# Side-chain substitutions in a minibinder against a bacterial nucleotidyltransferase domain

The surface covered by this minibinder lay across strands, loops and helices of a bacterial polymerase beta nucleotidyltransferase domain-containing protein. It offered a hydrophobic patch of phenylalanines and valines, bordered by aspartates and arginines. The 65-residue binder met it with two helices.

Target sequence: MGDGRAEDVRREGVLERVRRLVLSELEPWPVRVWLFGSWARGRQRRSSDIDVAVWPVRPLPADVLPKLRERLEESDVPYRVDVVDLSAVDPVFRSVVEREGILWKDGADG

Starting binder sequence: GDEEIAQLYLDFWEAHKPQLRAMSARLEPEHLTLGLSQEEQAERKAAIGRQFREMFDRYAERQAQ

Computed backbone of the complex, before any changes:
Amino acid sequence: MGDGRAEDVRREGVLERVRRLVLSELEPWPVRVWLFGSWARGRQRRSSDIDVAVWPVRPLPADVLPKLRERLEESDVPYRVDVVDLSAVDPVFRSVVEREGILWKDGADG
Amino acid sequence: GDEEIAQLYLDFWEAHKPQLRAMSARLEPEHLTLGLSQEEQAERKAAIGRQFREMFDRYAERQAQ
Repeated sequence: MGDGRAEDVRREGVLERVRRLVLSELEPWPVRVWLFGSWARGRQRRSSDIDVAVWPVRPLPADVLPKLRERLEESDVPYRVDVVDLSAVDPVFRSVVEREGILWKDGADG
Repeated sequence: GDEEIAQLYLDFWEAHKPQLRAMSARLEPEHLTLGLSQEEQAERKAAIGRQFREMFDRYAERQAQ
């Protein structure tokens, strides 16, 4: 019974750590970022990967997303984090992520 | 309509995550991205997108049966 509340707090802390790592790495770039998939839909299981989508408003240097993936792998986050480049998926899927995902970064420069 | 397609796509993603992640990982291997022009990168991204769409079409066809 108390374990359920502890698990909820841990889960929220995990997502916040992922969010901070992602935004720290991607802050200087004009990208839109969402959480999507089972974690965004509230259907995650203990083994569920955390799905993060990135839409580059302008082309990114080739090492930006690989470096982000490396930082996530080297972190103490106890889940695999998938970083999905929406420019490399079907455009309908991009629209789905935009509709159903939780926005972490809007990409606007102002 | 559009809501039904969106839900179908998200179900597809959940069902095929490992395969879709493997396709994405092929896009930017560290040693293979050196020397690629922006045009070459875009072509590889488009090719992966077409494979993604083909897998989705098969999934959607099965769900319509």

The binder's first helix lay against target Phe36, Val84, Phe93 and Val96, while its second met the target segment from Asp85 to Asp90. All structures and changes in binding described here were computed by a model that predicts and rates each interface, and none was measured. Each variant was made from the best design so far, called the reference, and compared with it. Substituted residues always belong to the binder.

## Arginine in place of Tyr9

Tyr9, in the first helix, hydrogen-bonded to target Asp90 and rested against Val92, Phe93 and Val96. The variant with arginine here ranked lower. Arg9 kept those hydrophobic neighbours and formed a salt bridge with target Asp90, but binder Arg53 lost its own bridge to that residue. An aromatic ring probably suited the nonpolar surface better than a flexible, charged chain.

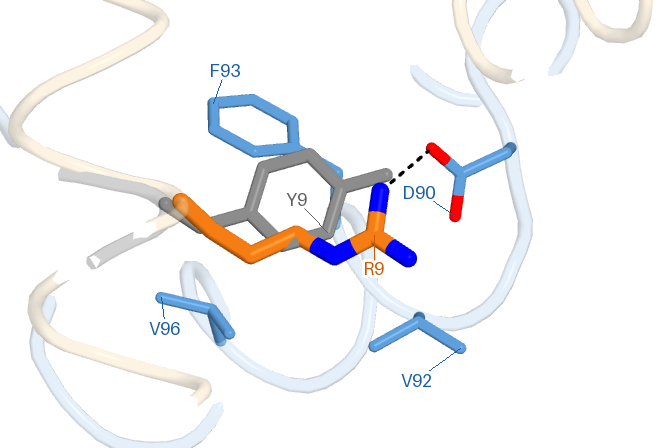
Arginine (orange) in place of Tyr9 (gray), with target Asp90, Val92, Phe93 and Val96 in blue. Each close-up shows one of several predicted models, with close polar atoms joined by dashes; the text counts only contacts that most of the models share.

## Phenylalanine in place of Trp13

Trp13, one turn along, sat among target Phe36, Asp51, Val84 and Phe93 and hydrogen-bonded to Asp51. Phenylalanine gave a far better predicted binder, which became the reference.

Phe13 kept the hydrophobic contacts without the hydrogen bond, so the smaller ring may simply have fitted the patch better. Contacts also shifted farther away: binder Glu28 left target Pro66 and Arg69, binder Glu30 reached Pro66, and binder Leu34 met target Ala62 and Asp63.

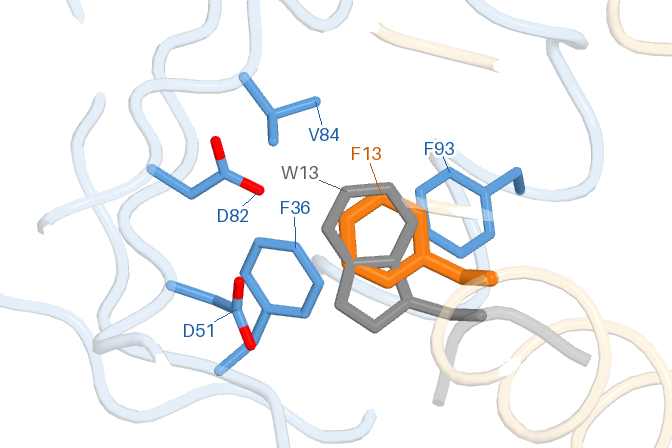
Phenylalanine in place of Trp13, with target Phe36, Asp51, Asp82, Val84 and Phe93.

## Leucine in place of Ile5 and histidine in place of Pro29

Neither Ile5 nor Pro29, both in the first helix, had a lasting contact with the target. Together the substitutions were expected to help, and both were carried forward.

The new side chains also stayed off the target. Binder Gln7 gained a hydrogen bond to target Arg41, and binder Glu28 returned to target Pro66 and Arg69 as the contacts recently made by binder Glu30 and Leu34 disappeared. Removing a proline may have relaxed the helix, but the effects of the two substitutions could not be separated.

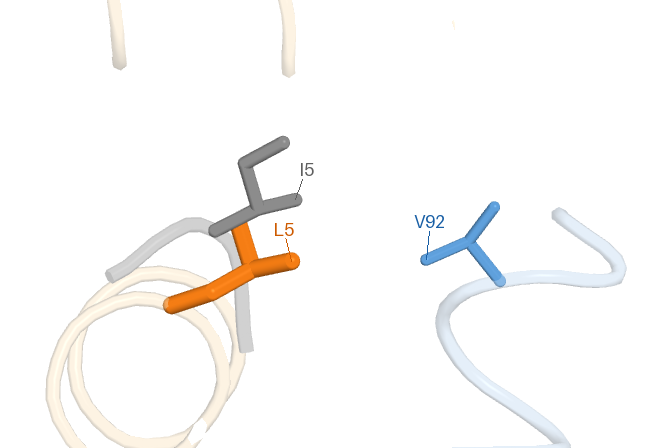
Leucine in place of Ile5, with target Val92.

## Serine in place of Ala6 and isoleucine in place of Arg53

Ala6 touched target Val96 and Glu100, while Arg53, in the second helix, formed a salt bridge with target Asp90. This variant ranked level with the reference and was not kept. Ser6 stayed against Val96 and hydrogen-bonded to target Arg99, and Ile53 touched Asp90 without pairing charges. Either the effects cancelled or both were small.

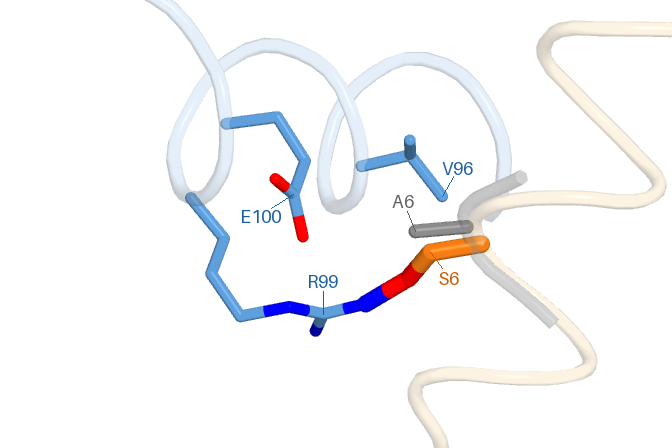
Serine in place of Ala6, with target Val96, Arg99 and Glu100.

## Glutamate in place of Ser24

Ser24, in the first helix, only grazed target Arg69. Glutamate here was expected to hurt. Glu24 formed a salt bridge with Arg69 and a hydrogen bond to the backbone of target Asp85. However, binder Arg21 lost its bridges to target Asp49 and Asp82 and ended up beside the like-charged Arg69. The new interactions apparently did not repay this disruption.

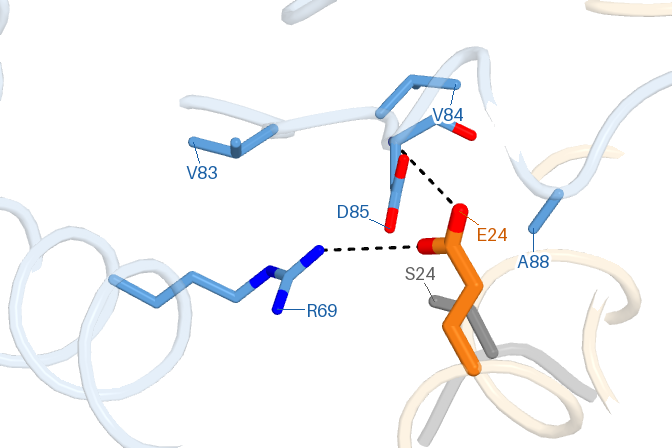
Glutamate in place of Ser24, with target Arg69, Val83, Val84, Asp85 and Ala88.

## Serine in place of Ala6

The methyl group of Ala6, against target Val96 and Glu100, was now changed alone. Predicted binding was essentially unchanged, and alanine stayed. Ser6 kept both contacts and added a hydrogen bond to target Arg99, which perhaps only replaced bonds to water. This suggested that the earlier isoleucine at binder position 53 had also mattered little.

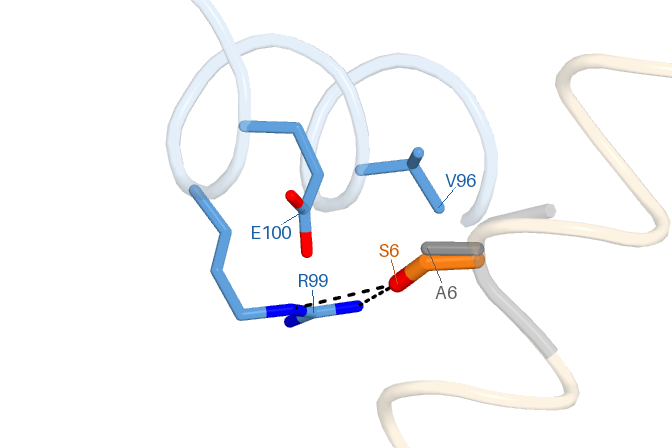
Serine in place of Ala6, beside target Val96, Arg99 and Glu100.

## Proline in place of Leu27 and lysine in place of Arg53

Leu27, in the first helix, brushed target Ala88, and Arg53 paired with target Asp90. The variant ranked about the same, so the reference stood. Pro27 made no lasting contact, Lys53 touched Asp90 without a salt bridge, and binder Lys45 lost a hydrogen bond to target Ser87. These polar links appeared to be dispensable here.

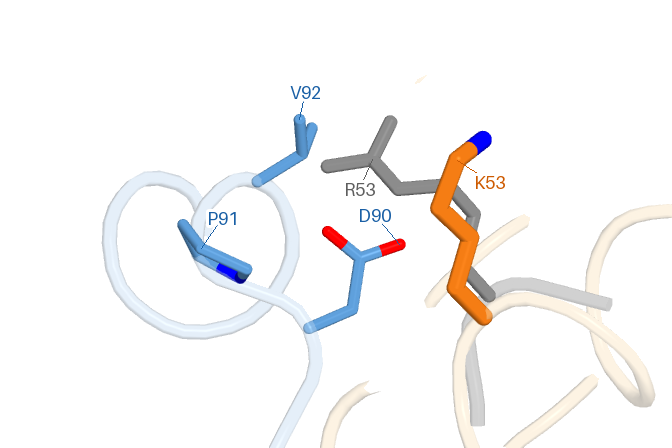
Lysine in place of Arg53, with target Asp90, Pro91 and Val92.

## Leucine in place of Glu14 and valine in place of Arg21

In the first helix, Glu14 lay near the like-charged target Asp51, while Arg21 bridged target Asp49 and Asp82 and leaned on Arg80. The result was a poorer predicted binder. Leu14 had no regular partner, and Val21 touched only Asp82. Losing the salt bridges may have outweighed any relief of repulsion, although neither substitution was tested alone.

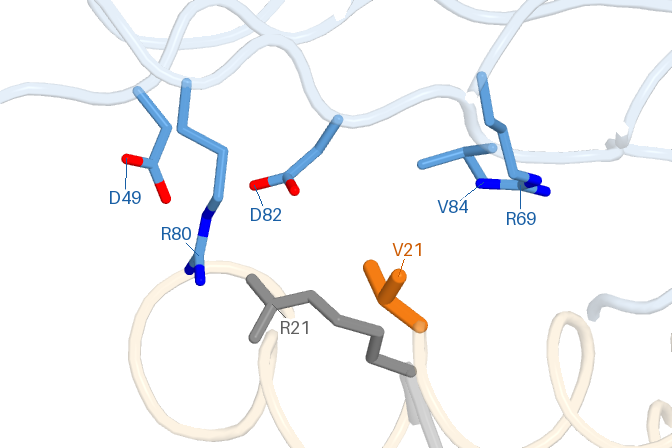
Valine in place of Arg21, with target Asp49, Arg69, Arg80, Asp82 and Val84.

## Tyrosine in place of Asp2 and valine in place of Phe52

Asp2, near the amino terminus, scarcely reached target Arg99, whereas Phe52 in the second helix covered target Val89, Asp90 and Phe93. This variant was expected to be a weaker binder. Tyr2 lay against Arg99 and hydrogen-bonded to target Glu100, but Val52 only skimmed the surface, and binder Tyr9 lost contact with target Val96. Reduced hydrophobic packing was a plausible cause.

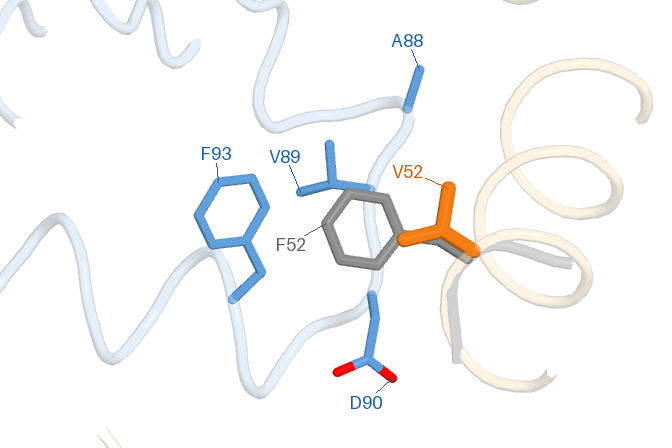
Valine in place of Phe52, with target Ala88, Val89, Asp90 and Phe93.

## Tyrosine in place of Gln7 and valine in place of Leu27

Gln7 hydrogen-bonded to target Arg41, and Leu27 made glancing contact with target Ala88. The double substitution ranked lower. Tyr7 hardly met Arg41, Val27 stayed clear of the target, and binder Tyr9 no longer rested on target Asp90. The lost hydrogen bond may have contributed, as may valine's low preference for helices.

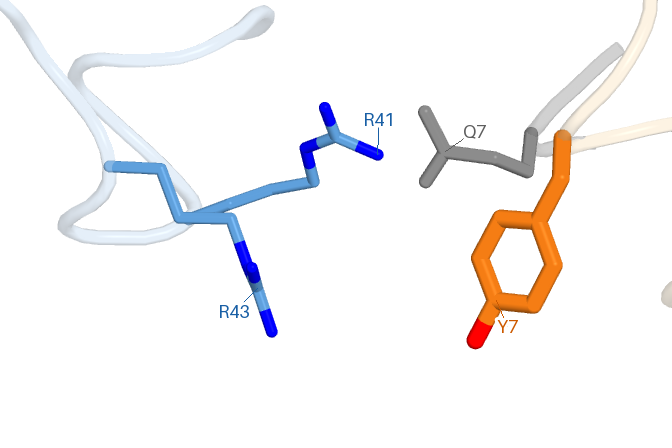
Tyrosine in place of Gln7, with target Arg41 and Arg43.

## Tyrosine in place of Glu14 and lysine in place of Arg21

Glu14, close to target Asp51, and Arg21, paired with target Asp49 and Asp82, were again replaced together. The change was expected to hurt. Tyr14 touched target Gly37 and hydrogen-bonded to Asp51 and the backbone of target Ser38. Lys21 kept only the Asp82 bridge and remained near target Arg80. Lysine perhaps spanned the aspartates less well than arginine, but the bulky tyrosine could also have been responsible.

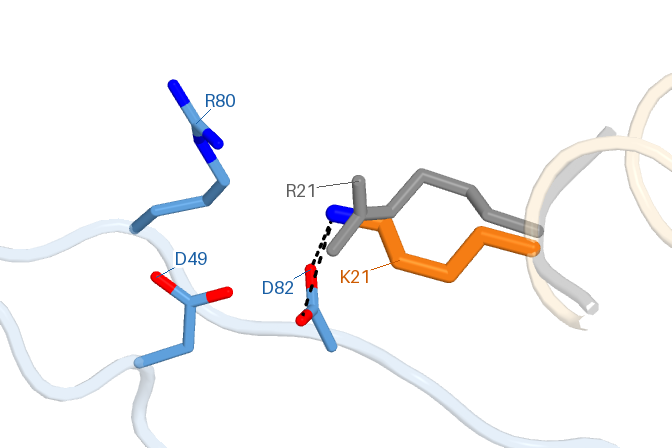
Lysine in place of Arg21, with target Asp49, Arg80 and Asp82.

## Valine in place of Leu10

Leu10 extended from the first helix to target Arg41 and Val96. Valine made a poorer predicted binder. It had only marginal contact with those residues and target Glu100, suggesting that the shorter side chain could not fill the space.

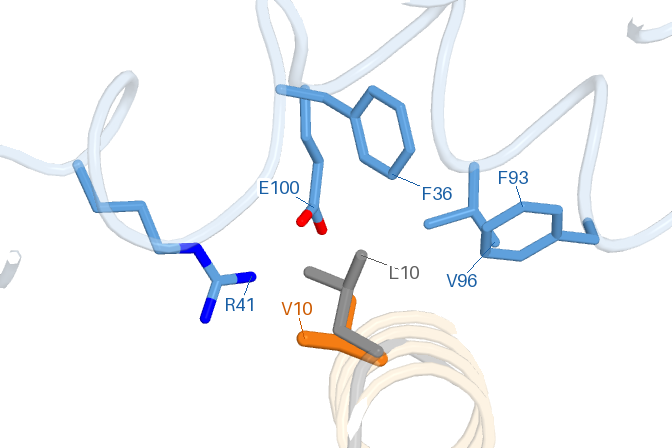
Valine in place of Leu10, with target Phe36, Arg41, Phe93, Val96 and Glu100.

## Aspartate in place of Arg21 and leucine in place of Lys45

Arg21 bridged target Asp49 and Asp82. Lys45, in the second helix, bridged target Asp85, hydrogen-bonded to Ser87 and lay along Ser87 and Ala88. The variant ranked below the reference. Asp21 paired with target Arg80 but approached the like-charged Asp82, while Leu45 kept the packing without the polar bonds. Removing positive charges opposite an acidic surface was a likely cost, though its division between the sites was unknown.

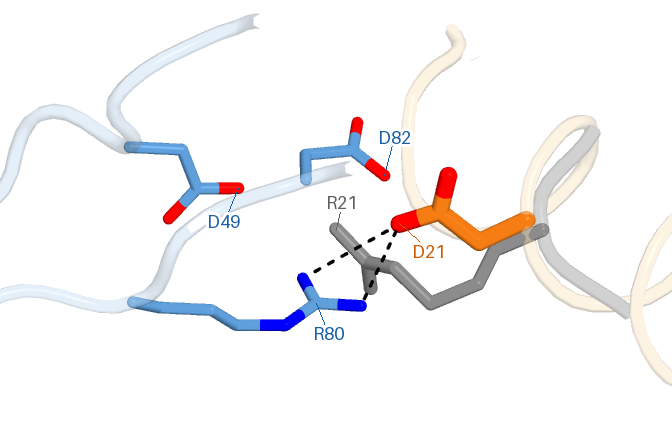
Aspartate in place of Arg21, with target Asp49, Arg80 and Asp82.

## Tryptophan in place of Phe13 and tyrosine in place of Lys45

In the reference, Phe13 touched target Phe36, Asp51, Val84 and Phe93, and Lys45 engaged target Asp85, Ser87 and Ala88. This variant was expected to be a far weaker binder.

Trp13 regained its hydrogen bond to Asp51, and Tyr45 kept only the packing against Ser87 and Ala88. Binder Lys17 lost a bridge to target Asp49, and binder Tyr9 lost its packing against target Asp90. The earlier single substitution at position 13 implicated tryptophan, although Tyr45 may have added to the loss.

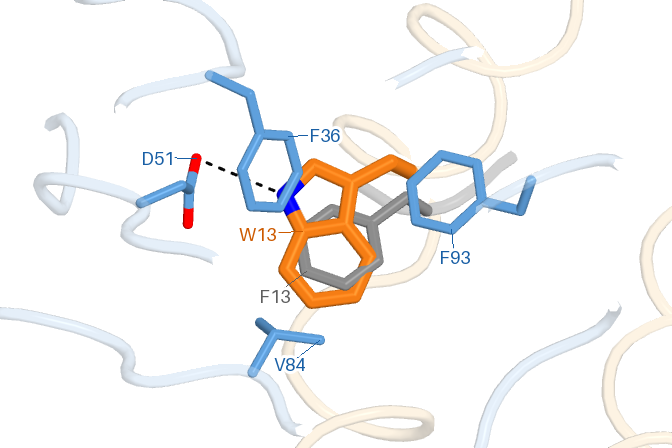
Tryptophan in place of Phe13, with target Phe36, Asp51, Val84 and Phe93.

## Arginine in place of His29

His29 had no persistent partner on the target. Arginine left the ranking about where it was and was not adopted. Arg29 likewise stayed off the surface, which probably explained the tolerance, even though binder Arg53 lost its bridge to target Asp90.

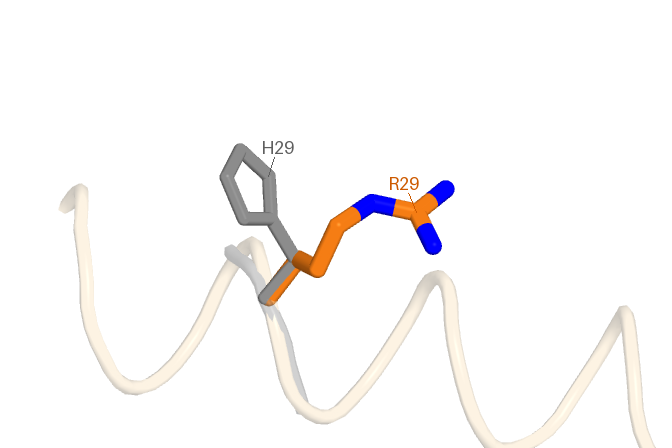
Arginine in place of His29, with no target residue close enough to be drawn.

## Glutamate in place of Arg53

This substitution reversed the charge of Arg53, the salt-bridge partner of target Asp90. It was expected neither to help nor to hurt, and the reference was retained. Glu53 still lay against Asp90 despite their like charges, and binder His31 lost contact with target Ala62. The salt bridge seemed to contribute little.

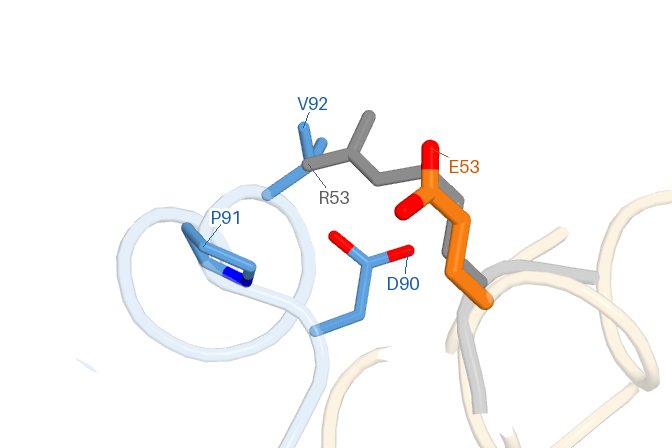
Glutamate in place of Arg53, with target Asp90, Pro91 and Val92.

## Tryptophan in place of Asp2 and isoleucine in place of Phe52

Asp2 lightly touched target Arg99, and Phe52 covered target Val89, Asp90 and Phe93. The variant was a comparable predicted binder and was set aside. Trp2 spread over target Ser95, Val96 and Arg99 and hydrogen-bonded to Glu100. Ile52 retained only Val89, and binder Arg53 lost its bridge to Asp90. A gain at one site may have offset a loss at the other.

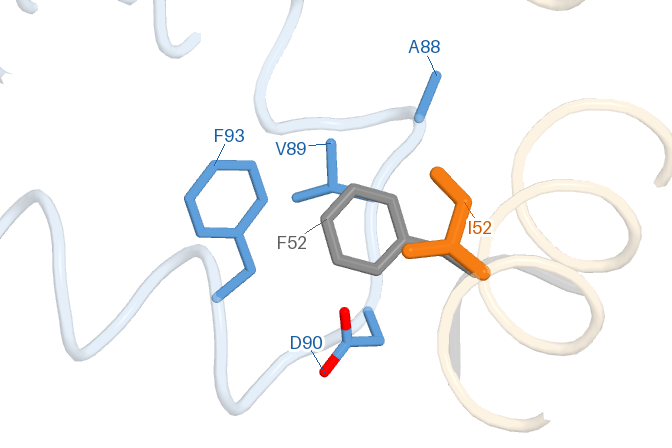
Isoleucine in place of Phe52, with target Ala88, Val89, Asp90 and Phe93.

## Glutamate in place of Arg21

Arg21 paired with target Asp49 and Asp82 while lying beside target Arg80. With glutamate, the design ranked about the same, and arginine stayed. Glu21 inverted the pattern, bridging to Arg80 while sitting near both aspartates. This patch of mixed charge could apparently accept a long side chain of either sign.

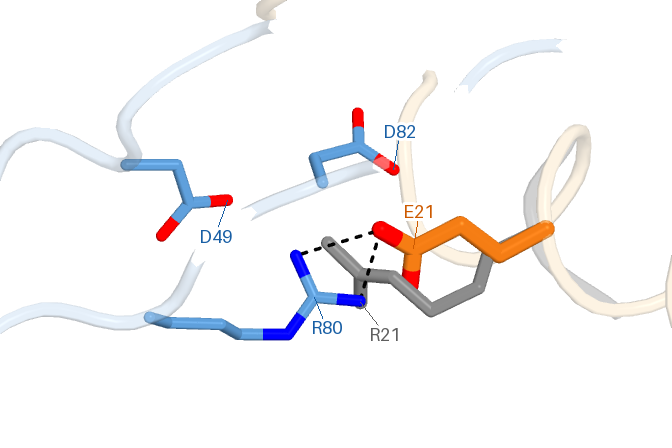
Glutamate in place of Arg21, with target Asp49, Arg80 and Asp82.

## Asparagine in place of Ile48 and lysine in place of Arg53

In the second helix, Ile48 rested on target Ala88 and Arg53 bridged target Asp90. The variant was expected to be a stronger binder and became the reference.

Asn48 hydrogen-bonded to the backbone of Ala88, and Lys53 touched Asp90 without a bridge. New hydrogen bonds also joined the backbones of binder Gly49 and target Ala88, and the backbone of binder Asp2 to target Arg99. Because earlier variants at position 53 had changed little, Asn48 was the likelier contributor, but it was never tested alone.

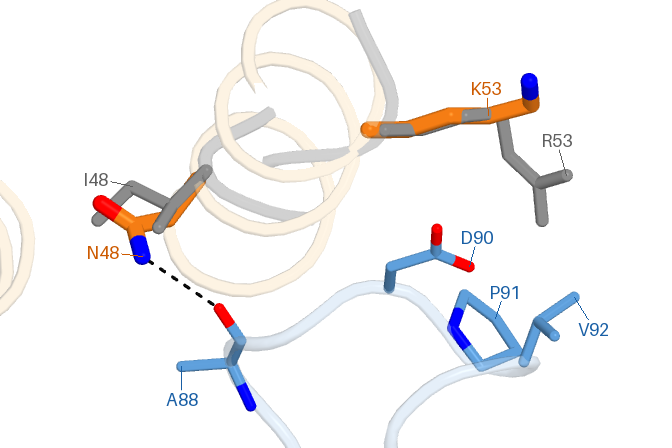
Lysine in place of Arg53 and asparagine in place of Ile48, with target Ala88, Asp90, Pro91 and Val92.

## The design with Leu5, Phe13, His29, Asn48 and Lys53

This last reference was the best of the series. It ranked far above the start, and its interface was predicted with confidence.

Final binder sequence: GDEELAQLYLDFFEAHKPQLRAMSARLEHEHLTLGLSQEEQAERKAANGRQFKEMFDRYAERQAQ

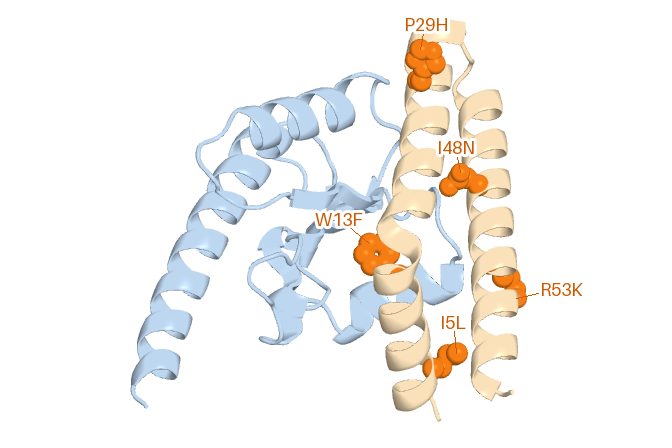
The final complex, with the target pale blue, the binder pale orange and the side chains that differ from the start as orange spheres.

Against this target, the predictions favored a well-fitted hydrophobic centre. The clearest preference was for phenylalanine at binder position 13, against target Phe36, Val84 and Phe93, supported by tyrosine at 9 and leucine at 10. Paired substitutions suggested, less firmly, a large hydrophobic residue at 52, glutamine at 7 for target Arg41, lysine at 45 for target Asp85, and asparagine at 48 for the backbone of target Ala88. Binder position 21 accepted arginine or glutamate, position 6 alanine or serine, and position 53 either charge.

The predictions argued against tryptophan at 13, arginine at 9, valine at 10 and glutamate at 24. Several of these made a new hydrogen bond or salt bridge and still ranked lower, so polar contacts gained at the expense of hydrophobic fit or neighbouring interactions appeared best avoided.